# Reading a minibinder's interface with a DUF6457 protein

A phenylalanine stands out from one helix of our target, a bacterial DUF6457 domain-containing protein, and side chains from two helices of a 72-residue minibinder gather around its ring.

Target sequence: METWIDDLARALGEEPLSDDDVETLLAVARDVAHRVERRITPLSTFLLGSAVGRREAAGEGRAAALAEALATLRGLLPEPSTD

Starting binder: SNILSVSEAVAVIRREVKALAEEAKKSPEGRVRLDKAIALSIFLFGSWAAKSGDTSANGEIAELLELSLDKL

Predicted starting complex, target first:
């Protein structure tokens, strides 16, 4: 992972991304690119972050917040291509 | 903790993404690094923005998304 991303997390007062968080986020980015459109991937990760941030502010831990927000996002995505 | 302003955070992301965009021109590995960096940094920014509750960041969020789209 790029070192400046850890620095960014600390500077924003955000918990740094774990290796599991990174893997999850990259999998989501691939899903959005394939099921919807590559160009909207940054918007999707922004909205996922927003949902996680709201859950964390309400007292949830990062892992639980991410799992719940991700389940919601994937429920809204079209079915993947069979190719 | 050490908190950046919104403008400073956007500037950091813009600078690093621009550098990675140059690497992306050189190799598929550079493109993977660029795409990864955009996804991760935008996630963190979104989480921060939601916790701040501060609508004054809306313009900076739009700028950040526009910058990311320009690099895809």
């Amino acid at each position: 992972m790029e070192t400046w991303i850890d620095d960014l997390a600390r500077a924003l007062g955000e918990e740094p991304l774990s290796d599991d968080d990174v893997e999850t986020l990259l999998a989501v980015a691939r899903d959005v690119a394939h099921r919807v459109e590559r160009r909207i991937t940054p918007l999707s990760t922004f909205l996922l972050g927003s949902a996680v941030g709201r859950r964390e502010a309400a007292g949830e831990g990062r892992a639980a917040a991410l799992a719940e927000a991700l389940a919601t996002l994937r429920g809204l995505l079209p079915e993947p291509s069979t190719d | 903790s050490n908190i950046l302003s919104v403008s400073e955070a956007v500037a950091v992301i813009r600078r690093e993404v621009k550098a990675l965009a140059e690497e992306a021109k050189k190799s598929p590995e550079g493109r993977v690094r660029l795409d990864k960096a955009i996804a991760l940094s935008i996630f963190l920014f979104g989480s921060w923005a939601a916790k701040s509750g501060d609508t004054s960041a809306n313009g900076e969020i739009a700028e950040l998304l526009e910058l990311s789209l320009d690099k895809l």

Every structure and outcome here is a computer prediction, with nothing measured. Each trial makes one mutation in the binder and compares the result with the running best.

## Trial 1: A39Q

Problem. Choose one label for the predicted effect of A39Q, in the binder's second helix: beneficial, detrimental, or neutral?

Solution. Beneficial. Alanine hardly reaches target A29 and T45. Glutamine rests against target A29 and T41 and hydrogen bonds to T41 and T45. Its length probably fills spare room while its amide gives the threonine hydroxyls a partner. We carry A39Q forward.

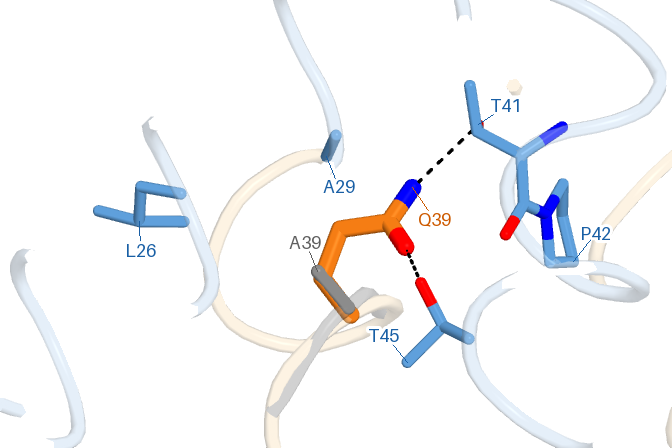
A39Q, with the old side chain in gray, the new in orange, and target residues including A29, T41 and T45 in blue. In every panel, a dashed line is a polar contact in that particular model; the description keeps to bonds found in a majority of the models.

## Trial 2: L44Y

Problem. Would you expect L44Y, further along that helix, to loosen the binder's hold?

Solution. Yes, the predicted hold loosens. Leucine lies against target A9 and L17. Tyrosine keeps both, adds target I5, E14 and P16, and hydrogen bonds to the L17 backbone, but binder L40 loses touch with target L17. The larger ring may disturb the neighbouring fit, so leucine stays.

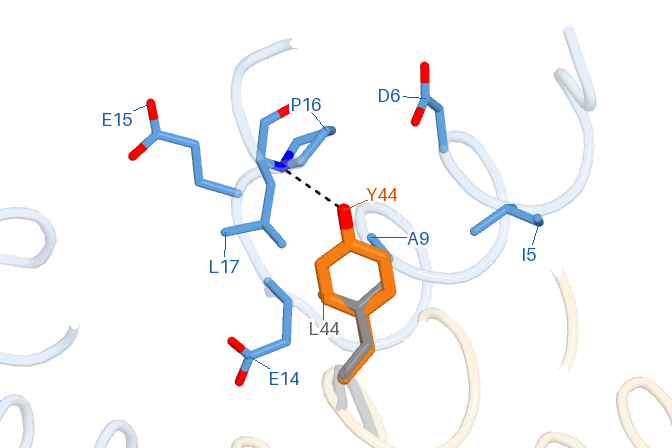
L44Y among target I5, A9, E14, P16 and L17.

## Trial 3: A37H

Problem. Does A37H, also in the second helix, favour binding or disfavour it?

Solution. It strongly disfavours predicted binding. Alanine only grazes target E2, W4 and I5. Histidine presses against W4 and I5, and the salt bridge from binder R33 to target E2 disappears. There seems to be too little room for a ring.

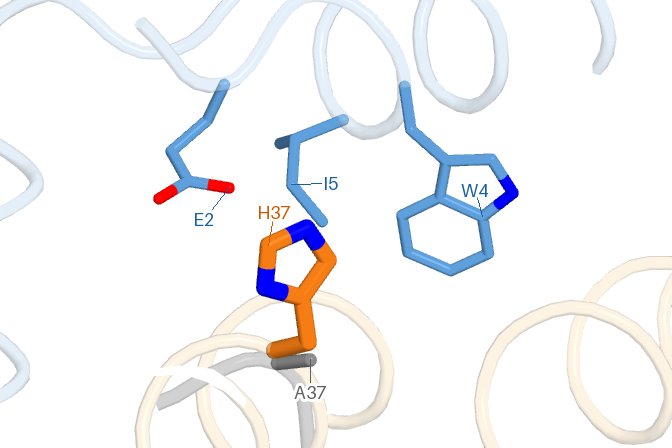
A37H beside target E2, W4 and I5.

## Trial 4: E16R

Problem. E16R reverses a charge in the first helix. Is that beneficial, detrimental, or neutral?

Solution. Detrimental, in the prediction. Either side chain leans on target W4, but with arginine the bridge between binder R33 and target E2 is lost. Perhaps the added positive charge upsets that pairing.

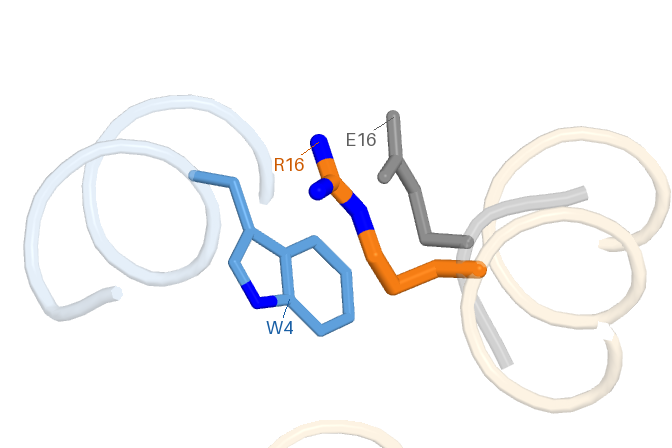
E16R next to target W4.

## Trial 5: K51Y

Problem. Should K51Y, late in the second helix, loosen the hold on the target?

Solution. Yes, the modelled hold loosens greatly. Lysine lies across target G53 and forms salt bridges with target E14 and E56. The tyrosine variant cannot be placed reliably, so we have no new contacts to read. Removing a positive charge from between two glutamates is the likely cost.

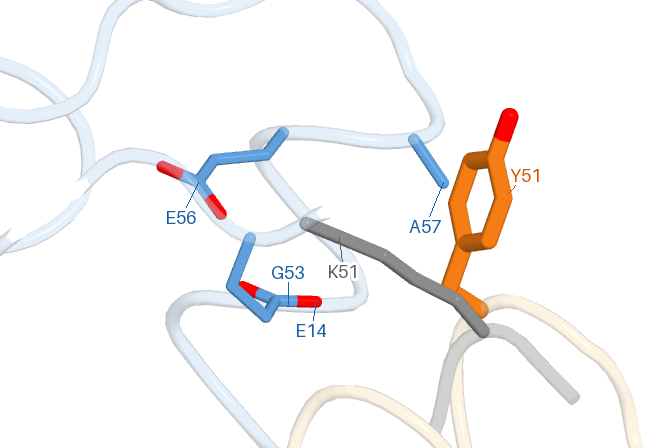
K51Y laid onto the earlier design's pose, with target E14, G53, E56 and A57.

## Trial 6: L40F

Problem. Is binding favoured or disfavoured by L40F, in the second helix?

Solution. Predicted binding is disfavoured. Leucine occupies a hydrophobic patch made by target M1, I5, L17, V22 and L25. Phenylalanine keeps these partners and adds target L26, while binder Q39 eases off target T41. The contacts offer no clear cause, though a flat ring may fit less well than a branched chain.

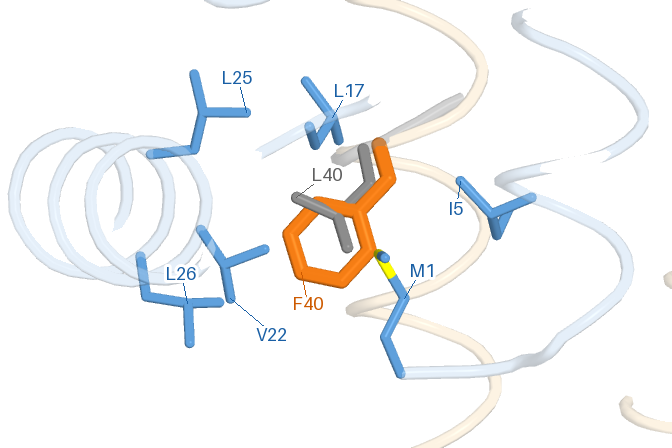
L40F among target M1, I5, L17, V22, L25 and L26.

## Trial 7: I3T

Problem. Which label fits I3T, in the binder's opening loop: beneficial, detrimental, or neutral?

Solution. The computed effect is detrimental. Isoleucine brushes target R10, A11, L12 and G13, whereas threonine brushes only A11. Some hydrophobic cover may be lost, but such faint contacts explain little.

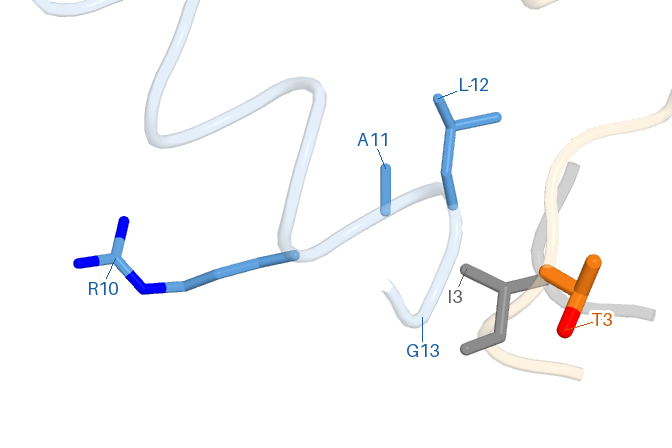
I3T near target R10, A11, L12 and G13.

## Trial 8: Q39Y

Problem. Back at binder position 39, would you expect Q39Y to loosen the hold?

Solution. Yes, it is predicted to loosen. Like glutamine, tyrosine meets target A29 and T41 and hydrogen bonds to T41, but the bond to target T45 is gone. With the alanine result, this suggests that the position rewards reaching both threonines. Glutamine stays.

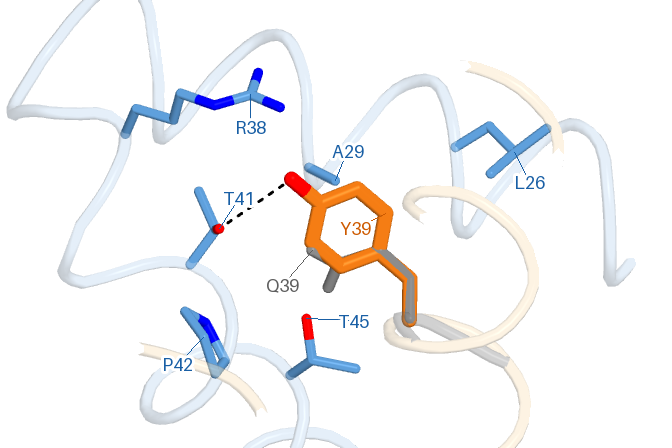
Q39Y beside target A29, T41 and T45.

## Trial 9: L44A

Problem. Does L44A, in the second helix, favour binding or disfavour it?

Solution. It disfavours computed binding by a wide margin. Alanine gives up leucine's contacts with target A9 and L17 and only skims target L12 and E14. The salt bridge from binder D35 to target R38 also goes. Since tyrosine fares poorly too, a medium-sized hydrophobic side chain seems to suit this space.

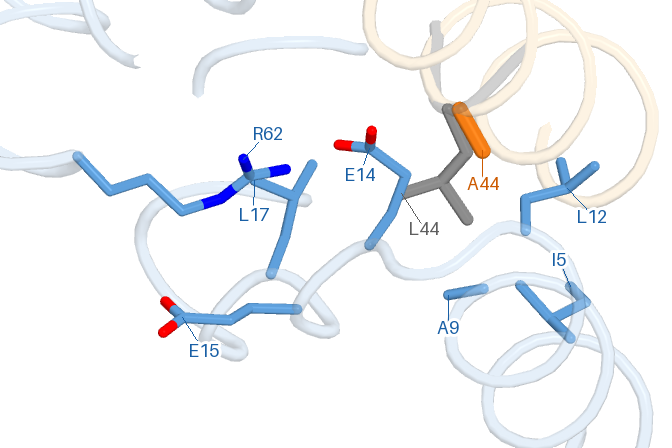
L44A with target A9, L12, E14 and L17.

## Trial 10: R33Y

Problem. Choose a label for R33Y, early in the second helix: beneficial, detrimental, or neutral?

Solution. Strongly detrimental, by prediction. Arginine forms a salt bridge with target E2, whereas tyrosine settles against target M1. Binder S41 also loses its contact with target W4. An uncharged ring appears to be a poor substitute for the charge pair at this edge of the site.

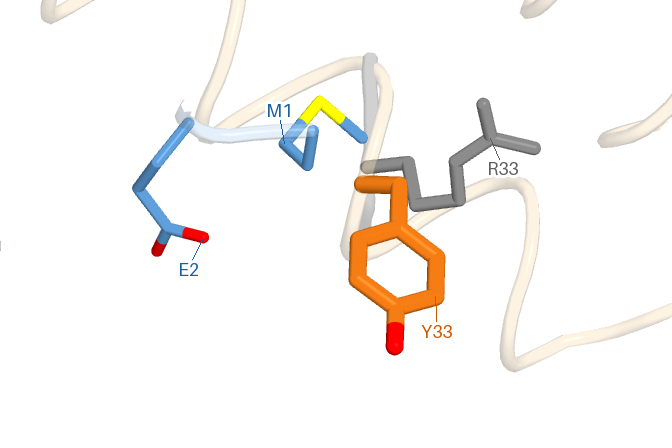
R33Y beside target M1 and E2.

## Trial 11: G46V

Problem. Will G46V, within the second helix, loosen the binder's grip?

Solution. Yes, the modelled grip loosens. Glycine sits just within reach of target F46, G49 and S50, and valine bears directly on them. Contacts shift as far away as binder L4, which no longer nestles against target A11. A branched side chain may wedge apart helices that otherwise approach closely.

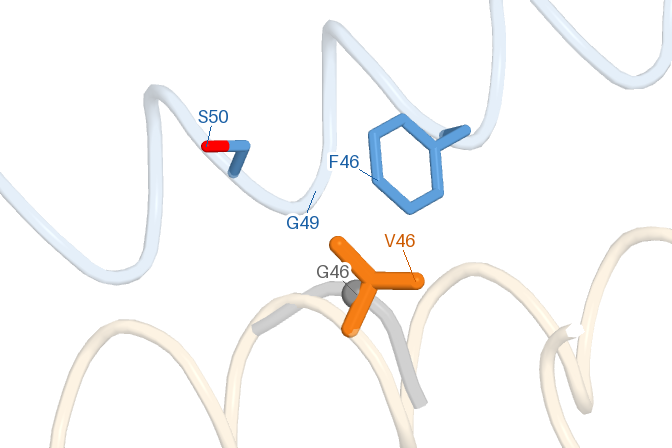
G46V facing target F46, G49 and S50.

## Trial 12: L69A

Problem. Now take the third helix. Does L69A favour binding or disfavour it?

Solution. It favours predicted binding. Leucine touches target R39 and P42, and alanine keeps only R39. Elsewhere, binder Q39 eases off target T41, and binder W48 loses a backbone hydrogen bond with target E14. These losses do not explain a gain, though a smaller side chain may let the helix settle more comfortably. L69A joins A39Q in the running best.

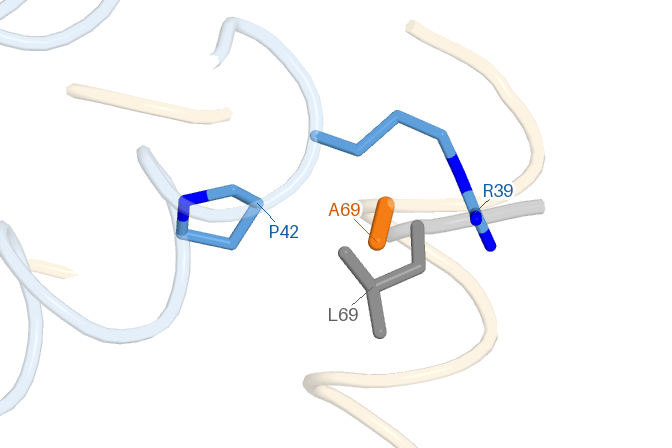
L69A beside target R39 and P42.

## Trial 13: K51F

Problem. Returning to the second helix, is K51F beneficial, detrimental, or neutral?

Solution. The prediction is severely detrimental. Phenylalanine cannot reproduce lysine's salt bridges to target E14 and E56, and no trustworthy arrangement of the complex emerges. Both aromatic replacements behave alike, which points to a need for lysine's charge, its slender flexibility, or both.

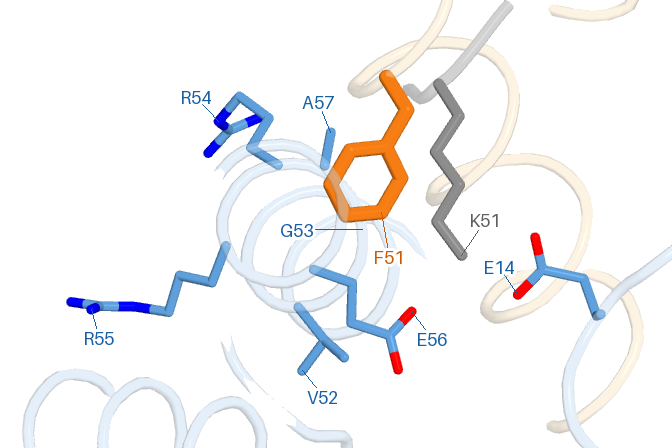
K51F laid onto the earlier design's pose, with target E14, G53 and E56.

## Trial 14: F45L

Problem. Would you expect F45L, in the second helix, to loosen the hold?

Solution. No, the predicted hold tightens. Both side chains meet target F46, the phenylalanine we began with. With leucine, binder I3 reaches target L12, binder L4 makes a backbone hydrogen bond with target A11, and binder I42 meets target P42. In exchange, binder D35 loses its bridge to target R38, and binder S47 its hydrogen bond to target E56. The smaller side chain may let the binder seat itself better overall. We carry F45L forward.

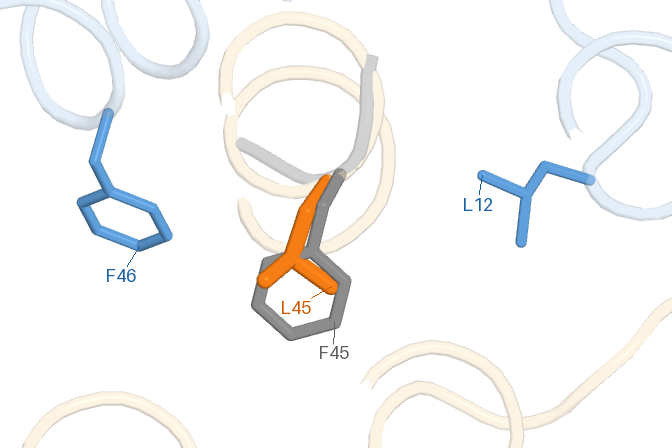
F45L with target L12 and F46.

## Trial 15: F43H

Problem. Does F43H, in the middle of the same helix, work for binding or against it?

Solution. Heavily against it, in the prediction. Phenylalanine fills a pocket lined by target L17, L25, L48, G49, V52 and L66. The histidine variant yields no dependable placement. Its smaller, polar ring would presumably shed water on entering this greasy pocket and find little to hydrogen bond with in return.

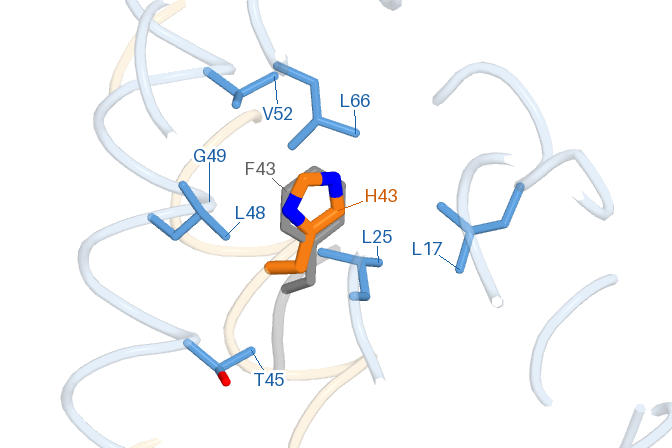
F43H laid onto the earlier design's pose, among target L17, L25, L48, G49, V52 and L66.

## Trial 16: K36D

Problem. Pick a label for K36D, a charge reversal in the second helix: beneficial, detrimental, or neutral?

Solution. Neutral, as far as the prediction can tell. Lysine and aspartate both touch target L26, a nonpolar partner that is probably indifferent to the sign of the charge. Binder D35 regains its bridge to target R38 without evident net benefit. The running best keeps lysine.

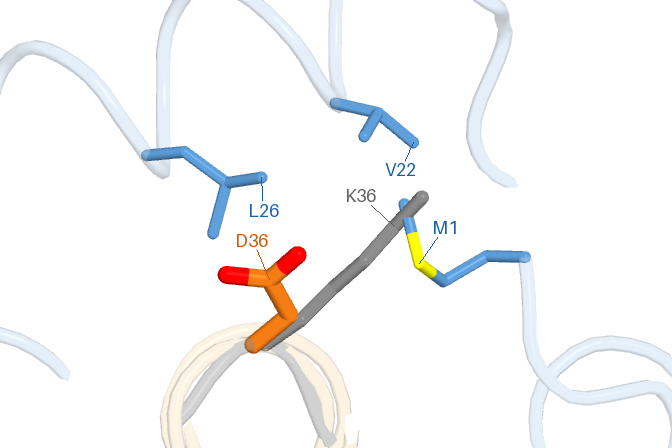
K36D near target M1, V22 and L26.

## Trial 17: S68F

Problem. Is S68F, in the third helix, likely to loosen the hold?

Solution. Yes, the computed hold loosens. Serine and phenylalanine both contact target P42, but once the ring is present, binder I38 and I42 lose that proline. The bulky newcomer seems to displace its own neighbours.

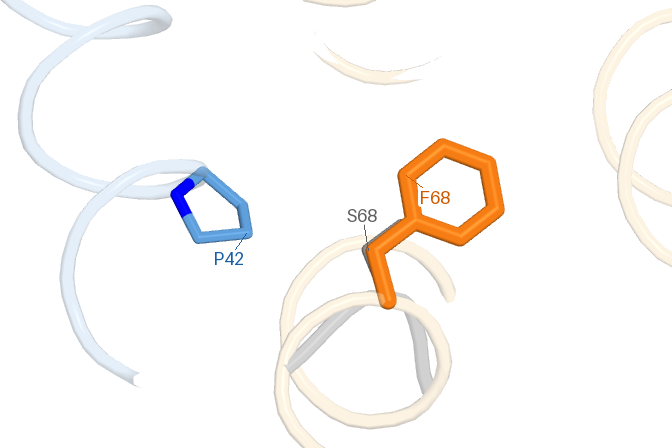
S68F next to target P42.

## Trial 18: A69S

Problem. One residue along, does A69S favour binding or disfavour it?

Solution. Neither, it seems: predicted binding is about the same. Alanine rests against target R39 and shares a backbone hydrogen bond with it, while serine hydrogen bonds to that arginine's backbone. Small size may matter more here than polarity. Alanine stays.

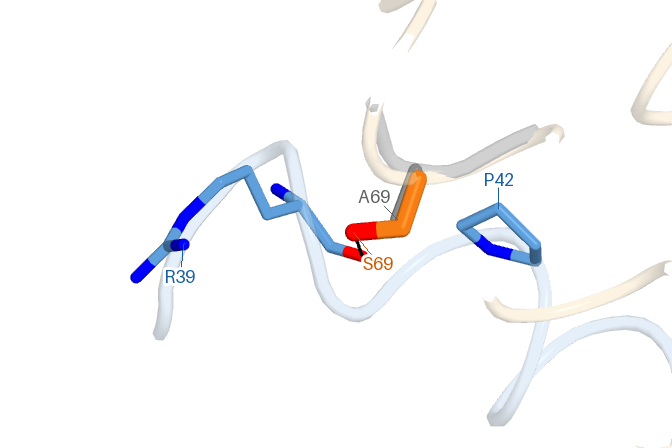
A69S beside target R39 and P42.

## The overall best

The best design of the series carries A39Q/F45L/L69A. Its predicted binding is far better than that of the start, and its interface is modelled with confidence.

Final binder: SNILSVSEAVAVIRREVKALAEEAKKSPEGRVRLDKAIQLSIFLLGSWAAKSGDTSANGEIAELLELSADKL

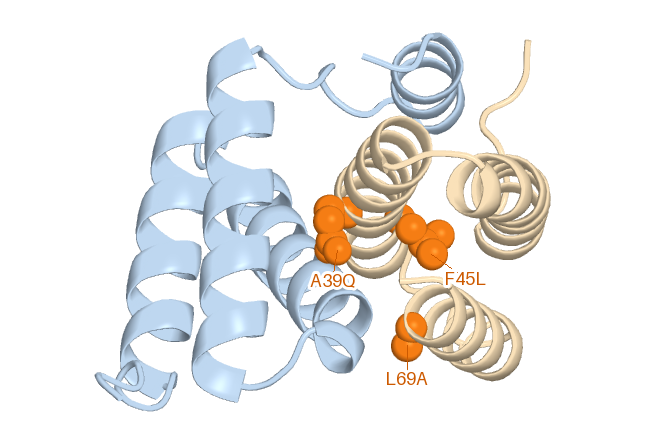
The whole final complex, with the target in pale blue, the binder in pale orange, and the side chains of A39Q/F45L/L69A as orange spheres.

## What does this target want from a binder?

The predictions favour a hydrophobic core on the binder's second helix: phenylalanine at 43 for the pocket around target L25, L48 and V52, and leucines at 40 and 44 near target L17. Around target F46, leucine is preferred to phenylalanine at binder position 45, alongside binder I42, I61 and L65, which these trials leave untested.

Around that core, they favour matched polar partners. Binder Q39 reaches target T41 and T45, binder K51 pairs with target E14 and E56, and binder R33 pairs with target E2. Binder position 16 does better with glutamate than arginine, and position 3 with isoleucine than threonine, while position 36 accepts lysine or aspartate.

Where the chains come close, the predictions favour small binder residues: alanine at 37, glycine at 46, serine at 68, and alanine or serine at 69. They argue against adding bulk at those positions, replacing the salt-bridging R33 or K51 with a ring, putting histidine at 43, or making L44 much larger or smaller.